User: How does an antibody grip a site that lies mostly on loops and mixes acidic, basic and greasy side chains? Here the target is a helix-turn-helix domain-containing protein, and the binder is an Fv with a heavy chain (HC) and a light chain (LC).

Target: MEYKDDDYLTTQQVAEKFSIHAQTVYRRRKAMELFPQFKSGIFMNGRRFRYKEIRDFMQFVNTPEYKQELKKRQSVIK

Starting binder: VH: EVQLVESGGGLVQPGGSLRLSCAASGFTLKDYDMVWVRQAPGKGLEWVAFILIEDDATYYADTMKGRFTISRDNSKNTLYLQMNSLRAEDTAVYYCTRLDPGKLILDVWGQGTLVTVSS VL: DIQMTQSPSSLSASVGDRVTITCSASSSDNLYYWYQQKPGKSPKPWIYRVSNLESGVPSRFSGSGSGTDFTLTISSLQPEDFATYYCQHLDDIQLTFGQGTKVEIK

Modelled complex:
């Protein structure tokens, strides 16, 4: 399915587009909420995702910046 | 063919209650956010209530909060609006309508059902 | 809550005229919509996300806008365009309608 930057996707459409389970979409949403530039793509209490932000976030999870944020969370839990 | 058909309107006294129904056909109700919109005679459109997919979270315009309840029975493919403590200003045609999931426009409307609140 | 002002409240024009209806709001996003309603009928979806025509909407209709001012334009008014037009904004989970613009054909 081809989407445009300003399309709004349901959880099911995100799962299908990125070949991931709904549980993974939920975890991605929770992670997106930590980053203002991606949080702005969460709409209707997490029932819709703006395509640009969720696509860009799926790429962002492989970056050092994302990994640094996870590391900070692990150190706080100690 | 996608259709919405409202029913349950009528004449009711101030302070009374009424339950509106909206039967959906041609699509699965649970897969769409659903909305009630009303229109007083000779007046404009006014949003009443919103029910979201997945967890059926509900939201209301301020003037309806506490008096109206949107709900749905997915096994009957039917949307409801329970209206309590009715007032003369609630007199309107009530439309159920469907939110397109991508465009986010209200794409399907029923024919409306008239509610008249008068002593 | 977002205030929306739709203008004019009514207008009268001749067949072939260019007609412009304006909706002013406090939000600068693109979640603005237009509906057409004929007397005794339910509203019809007309334009979504500022400028996108719904299926079946004649090409003489267009939507535009930026900032907080949004317009619906009919390039050459036809008799079947007699209707009331409503703008609508979606602010996350709140829907707000303009008061409507009644278009009458002379």

Advisor: It has to pair the charges while covering the nonpolar surface. The target presents acidic Asp6 and Asp7, basic Arg47 and Arg48, and the largely hydrophobic Tyr8, Phe43 and Met44. Numbering is sequential along each chain, and residues without an HC or LC label belong to the target. All structures and binding changes here are computed, and none has been checked by experiment.

User: What happens with HC Ile53 to Val and LC Arg49 to Tyr?

Advisor: Predicted affinity is far lower. In the parent sequence, HC Ile53 makes a backbone hydrogen bond with Arg47, and LC Arg49 forms salt bridges with Asp6 and Asp7. Tyrosine lacks that positive charge, a plausible cost, but the variant has no reliable modelled structure and either substitution could be responsible.

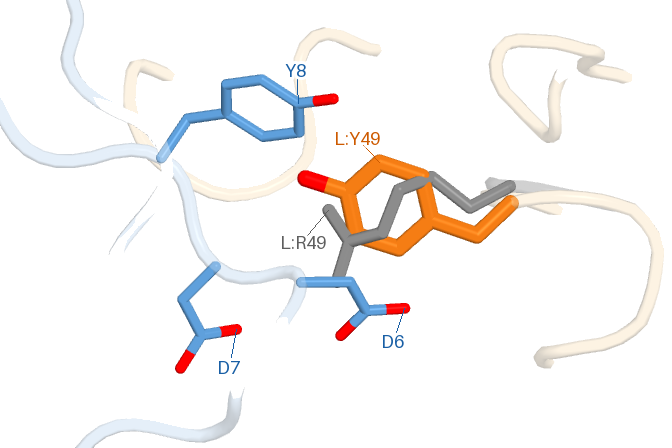
LC Arg49 to Tyr near Asp6, Asp7 and Tyr8, overlaid on the parent's pose, with the old side chain gray, the new one orange and target residues blue. The close-ups each come from a single predicted structure, whose polar contacts are dashed; the text follows the consensus of the predictions, so the two can differ.

User: And LC Leu90 to Glu?

Advisor: This variant is predicted to bind much more weakly. The leucine rests against Phe43. Where glutamate would sit is uncertain, but burying a charge beside an aromatic ring is probably costly.

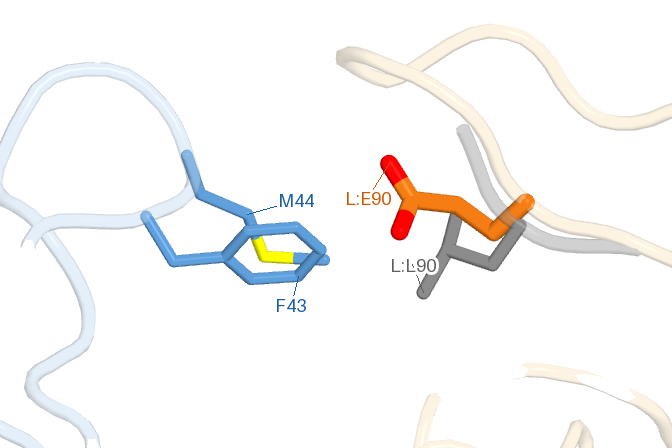
LC Leu90 to Glu near Phe43 and Met44, overlaid on the parent's pose.

User: What about HC Leu104 to Gln with LC Arg49 to Tyr?

Advisor: The pair is expected to hurt badly. HC Leu104 lies against Tyr8 and Phe43, which may suit a polar amide poorly, and the charge facing Asp6 and Asp7 is again removed. With no trustworthy placement for the variant, both explanations are inferences.

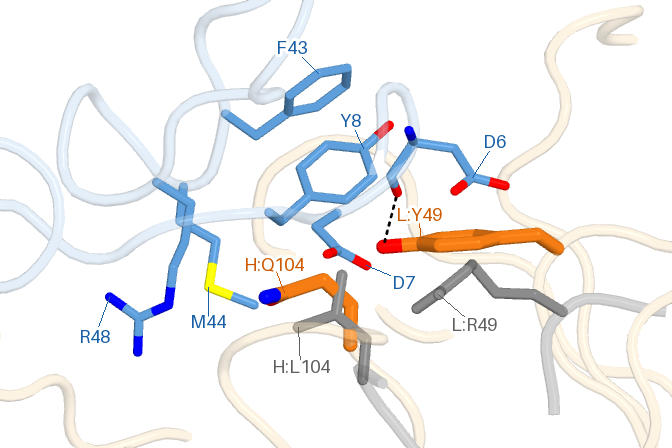
HC Leu104 to Gln and LC Arg49 to Tyr, with Asp6, Asp7, Tyr8 and Phe43.

User: Suppose HC Gly102 goes to Ala and HC Leu104 to Tyr?

Advisor: Predicted affinity is lower. The glycine only grazes Tyr8, while the leucine meets both Tyr8 and Phe43. A rigid ring may fit there less easily, though the new contacts are uncertain and alanine could contribute.

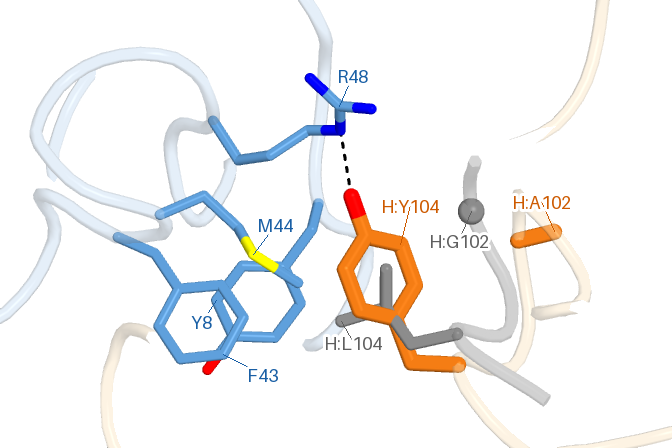
HC Leu104 to Tyr and HC Gly102 to Ala, with Tyr8, Phe43 and Met44.

User: How do LC Arg49 to Asn and LC Leu90 to Ile fare?

Advisor: They are predicted to weaken binding. Asparagine is short and neutral, so it cannot replace the salt bridges to Asp6 and Asp7, and isoleucine offers Phe43 a differently branched shape. The model cannot place this variant with confidence, and the effects are not separable.

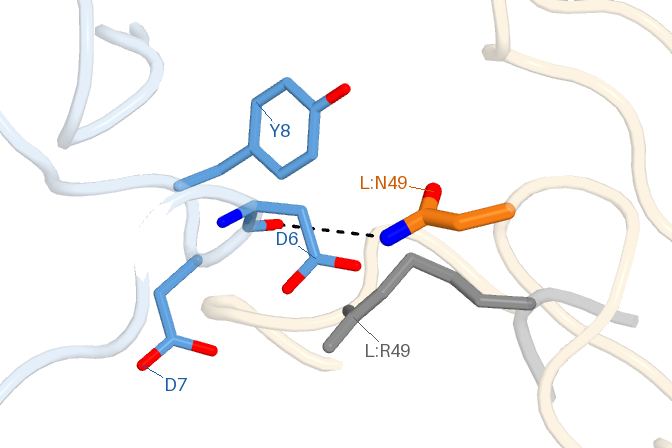
LC Arg49 to Asn, with Asp6, Asp7 and Tyr8.

User: What does HC Pro101 to Gln do?

Advisor: It raises predicted affinity. Glutamine keeps proline's backbone hydrogen bond with Arg48 and also reaches Thr10. Elsewhere, HC Asp33 now touches Met44, and LC Arg49 gains contact with Tyr8 and a hydrogen bond to the Asp6 backbone. Removing proline's ring may let the loop settle more closely. This variant becomes the parent sequence.

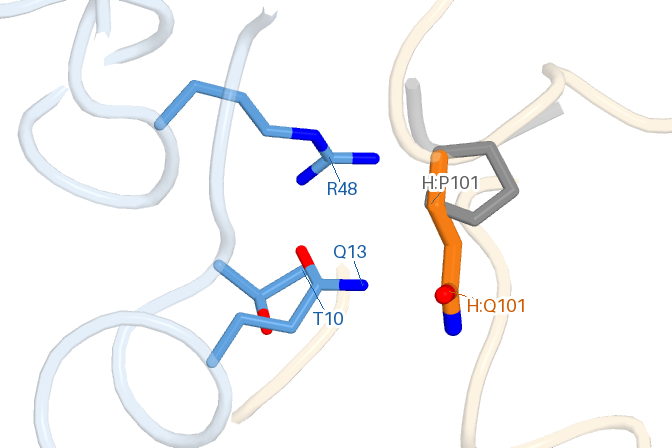
HC Pro101 to Gln, with Thr10, Gln13 and Arg48.

User: What about HC Phe50 to Ile with HC Leu104 to Trp?

Advisor: Binding is predicted to be much weaker. HC Phe50 covers Met44, and HC Leu104 now sits against Tyr8 and Arg48. Shrinking the former could leave a gap, and enlarging the latter could crowd the site, but there is no dependable structure to tell.

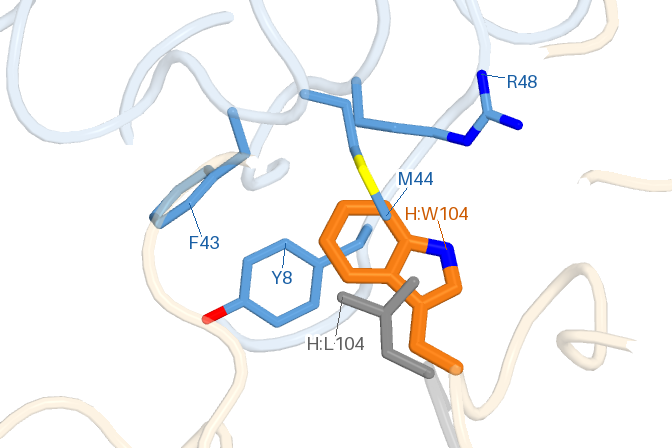
HC Leu104 to Trp, with Tyr8, Phe43, Met44 and Arg48.

User: And HC Leu104 to Ile alone?

Advisor: Predicted affinity is essentially unchanged. Isoleucine keeps the Tyr8 contact and loses the one with Arg48, suggesting that an aliphatic group of this size against Tyr8 is enough. The parent sequence keeps leucine.

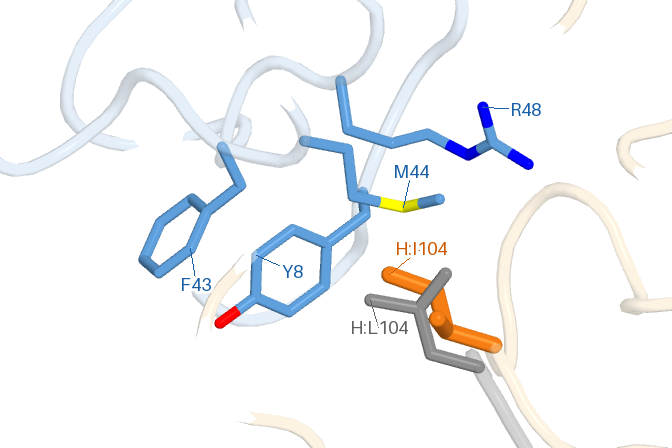
HC Leu104 to Ile, with Tyr8, Phe43, Met44 and Arg48.

User: What comes of HC Tyr59 to Trp and LC Leu31 to Glu?

Advisor: Together they are expected to help. At HC 59, a hydrogen bond to Asn45 gives way to a glancing contact. LC Glu31 lies against Tyr8 and Phe43 as leucine does, and adds a hydrogen bond to Tyr8. LC Asp92 also gains contact with Met44, while HC Asp33 loses it. Glutamate may suit a tyrosine by offering both a carbon stem and a polar tip, though neither substitution is tested alone. Both are carried forward.

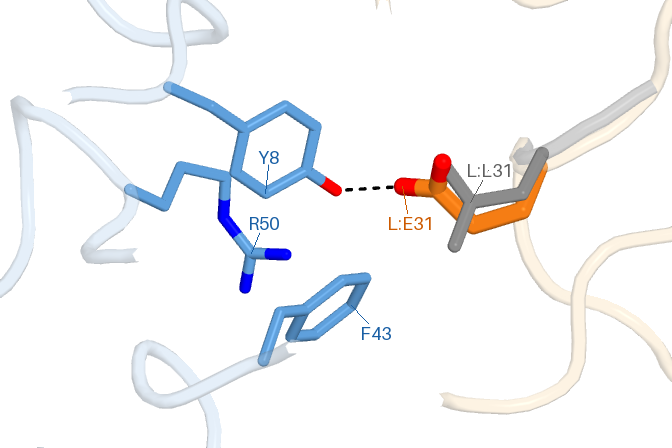
LC Leu31 to Glu, with Tyr8, Phe43 and Arg50.

User: How about HC Gly102 to Val with LC Ile93 to Val?

Advisor: The variant is predicted to bind more weakly. HC Val102 goes beyond glycine's faint touch on Tyr8, meeting Asp7 and forming a backbone-to-backbone hydrogen bond with Tyr8. LC Val93 still contacts Met44. These contacts do not explain the drop, although the smaller LC side chain may cover Met44 less fully.

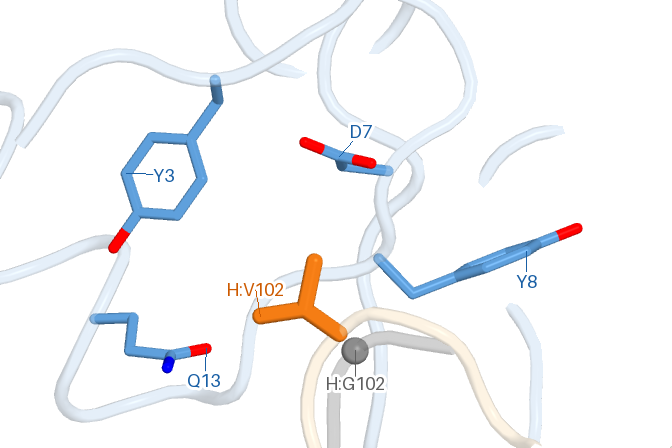
HC Gly102 to Val, with Tyr3, Asp7, Tyr8 and Gln13.

User: And HC Ile53 to Leu with HC Gly102 to Val?

Advisor: Predicted affinity is much lower. HC Ile53 nestles against Thr10 and Arg47 and keeps its backbone bond with Arg47. Moving its branch point might disturb that fit, but the variant's pose is uncertain, and HC 102 changes beside Tyr8 too.

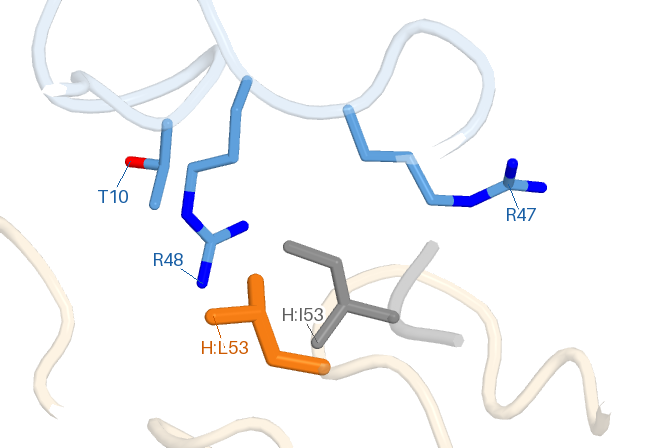
HC Ile53 to Leu, with Thr10, Arg47 and Arg48.

User: What if HC Ile53 goes to Val and HC Asp55 to Glu?

Advisor: A large loss of affinity is predicted. Valine offers less surface to Thr10 and Arg47, and glutamate moves the carboxylate that pairs with Arg47 farther out. No reliable pose emerges, but these conservative substitutions suggest that the fit around Arg47 is exacting.

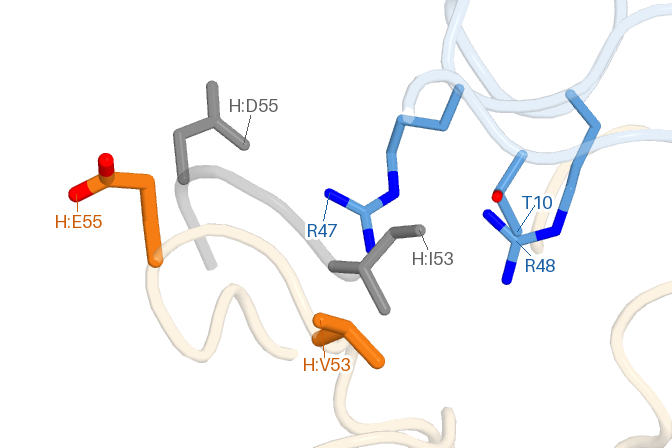
HC Ile53 to Val and HC Asp55 to Glu, with Thr10, Arg47 and Arg48.

User: What about HC Gln101 to Asn with HC Gly102 to Val?

Advisor: This pair is predicted to bind more tightly. The shorter amide keeps the Thr10 contact and the backbone bond with Arg48, and adds a further hydrogen bond to Arg48. HC Val102 again meets Asp7 and bonds to the Tyr8 backbone. Since that valine also appears in variants with lower predicted affinity, its effect may depend on the accompanying substitution. Both enter the parent sequence.

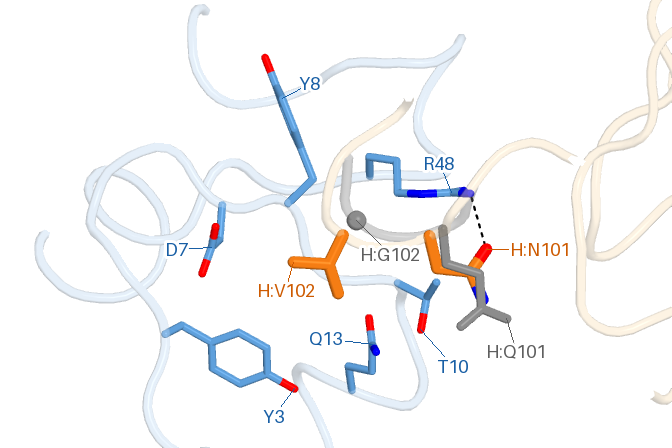
HC Gln101 to Asn and HC Gly102 to Val, with Asp7, Tyr8, Thr10 and Arg48.

User: And LC Arg49 to Gly with LC Asp92 to Ile?

Advisor: They are expected to hurt severely. Glycine removes the side chain that pairs with Asp6 and Asp7. LC Asp92 touches Phe43 and Met44 and hydrogen-bonds to the backbone of Met44 and Asn45, bonds that an isoleucine side chain cannot make. Either loss could matter, and the variant's placement is doubtful.

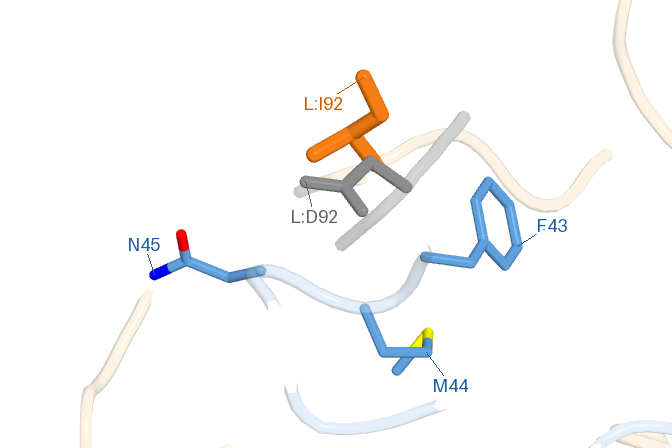
LC Asp92 to Ile near Phe43, Met44 and Asn45, overlaid on the parent's pose.

User: What does HC Asp33 to Asn do?

Advisor: It lowers predicted affinity sharply. Aspartate forms a salt bridge with Arg48, and asparagine has nearly the same shape without the charge. Although the new contacts are uncertain, this lone substitution points to the charge as important.

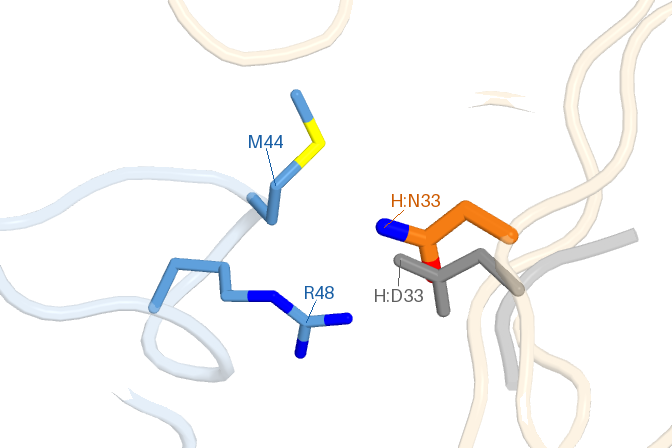
HC Asp33 to Asn, with Met44 and Arg48.

User: How do HC Leu99 to Asn and LC Leu90 to Trp fare?

Advisor: Predicted affinity is higher. HC 99 goes from resting on Met44 to just brushing Met44 and Arg48, while LC Trp90 contacts Phe43 and Met44 as leucine does, perhaps covering them more broadly. HC Glu54 gains a salt bridge with Arg47, and HC Trp59 settles against Asn45. Meanwhile HC Phe50 leaves Met44, and HC Ile53 loses its hold on Arg47. Neither substitution can take sole credit for this rearrangement, and both are kept.

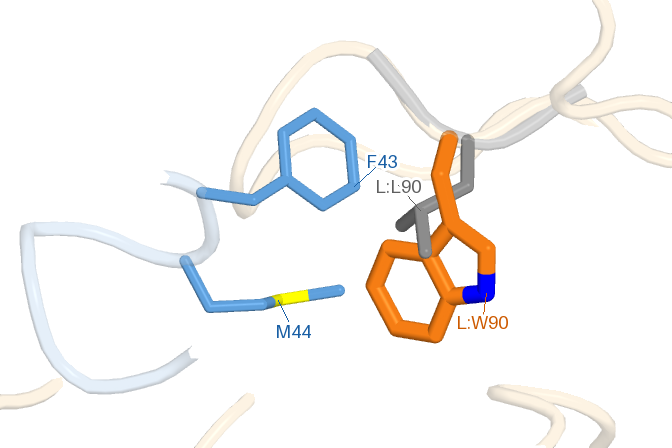
LC Leu90 to Trp, with Phe43 and Met44.

User: What about HC Asp33 to Leu with HC Val102 to Ile?

Advisor: The variant is predicted to bind far more weakly. HC Leu33 trades the Arg48 salt bridge for contact with Met44. HC Ile102 keeps valine's contacts and extends to Met1 and Tyr3. HC Asn99 gains a hydrogen bond to Arg48, while LC Asp92 loses its side-on contact with Met44. The added contacts apparently cannot repay the lost charge, consistent with the asparagine result at HC 33.

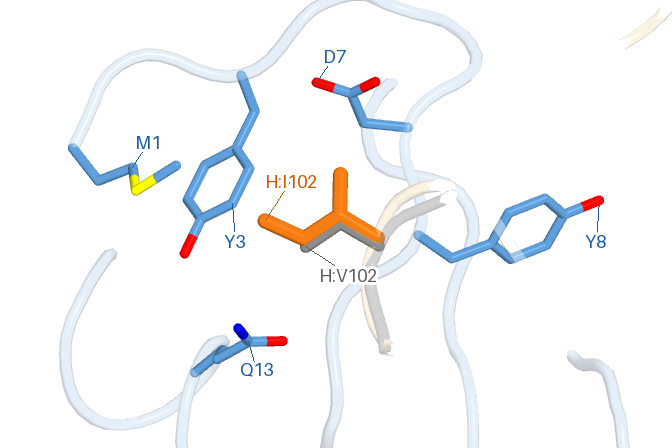
HC Val102 to Ile, with Met1, Tyr3, Asp7 and Tyr8.

User: And HC Glu54 to Asp with HC Asn101 to Glu?

Advisor: Predicted affinity is far lower. The shorter HC Asp54 still pairs with Arg47 but loses the hydrogen bond to Thr11. HC Glu101 retains only the backbone bond with Arg48, giving up Thr10 and the additional Arg48 bond. Reach and geometry seem to count for more here than extra negative charge.

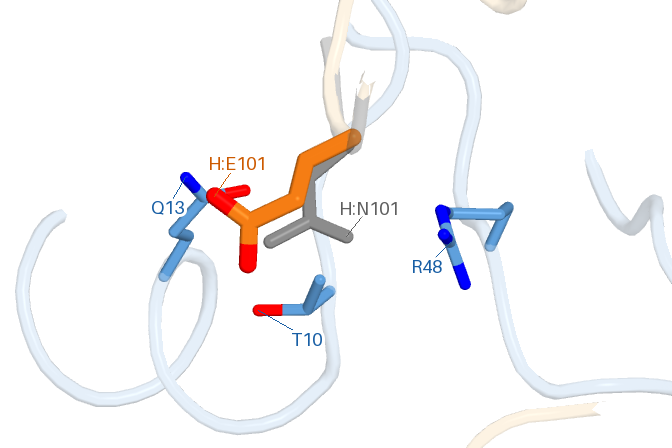
HC Asn101 to Glu, with Thr10, Gln13 and Arg48.

User: Which design is best overall?

Advisor: The one carrying HC Trp59, Asn99, Asn101 and Val102 with LC Glu31 and Trp90. Its predicted affinity is far higher than the starting binder's, and its interface is modelled with confidence.

Final binder: VH: EVQLVESGGGLVQPGGSLRLSCAASGFTLKDYDMVWVRQAPGKGLEWVAFILIEDDATWYADTMKGRFTISRDNSKNTLYLQMNSLRAEDTAVYYCTRNDNVKLILDVWGQGTLVTVSS VL: DIQMTQSPSSLSASVGDRVTITCSASSSDNEYYWYQQKPGKSPKPWIYRVSNLESGVPSRFSGSGSGTDFTLTISSLQPEDFATYYCQHWDDIQLTFGQGTKVEIK

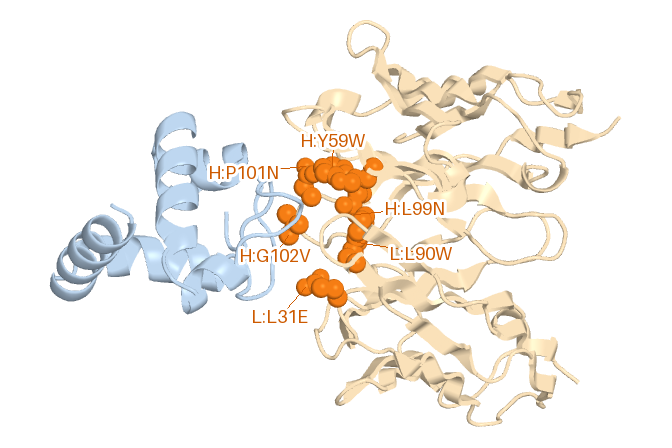
The whole final complex, with the target pale blue, the binder pale orange and side chains that differ from the start as orange spheres.

User: So what does this target want from a binder?

Advisor: The predictions favor matched charges around a hydrophobic patch. HC Asp33 pairs with Arg48, HC Glu54 and Asp55 with Arg47, and LC Arg49 with Asp6 and Asp7. The case is clearest for HC Asp33, since the others only change alongside a second substitution.

For Tyr8, Phe43 and Met44, they favor leucine or isoleucine at HC 104, a large nonpolar side chain at LC 90 and isoleucine at LC 93. Hydrogen bonds complete the fit: LC Glu31 and the HC Val102 backbone with Tyr8, LC Asp92 with the backbone of Met44 and Asn45, and a neutral amide at HC 101 beside Thr10 and Arg48.

They disfavor neutralizing HC Asp33 or putting a charge at LC 90. On the less certain evidence of paired substitutions, they also argue against replacing LC Arg49, placing an aromatic or polar side chain at HC 104, or reshaping HC 53 to 55, even conservatively.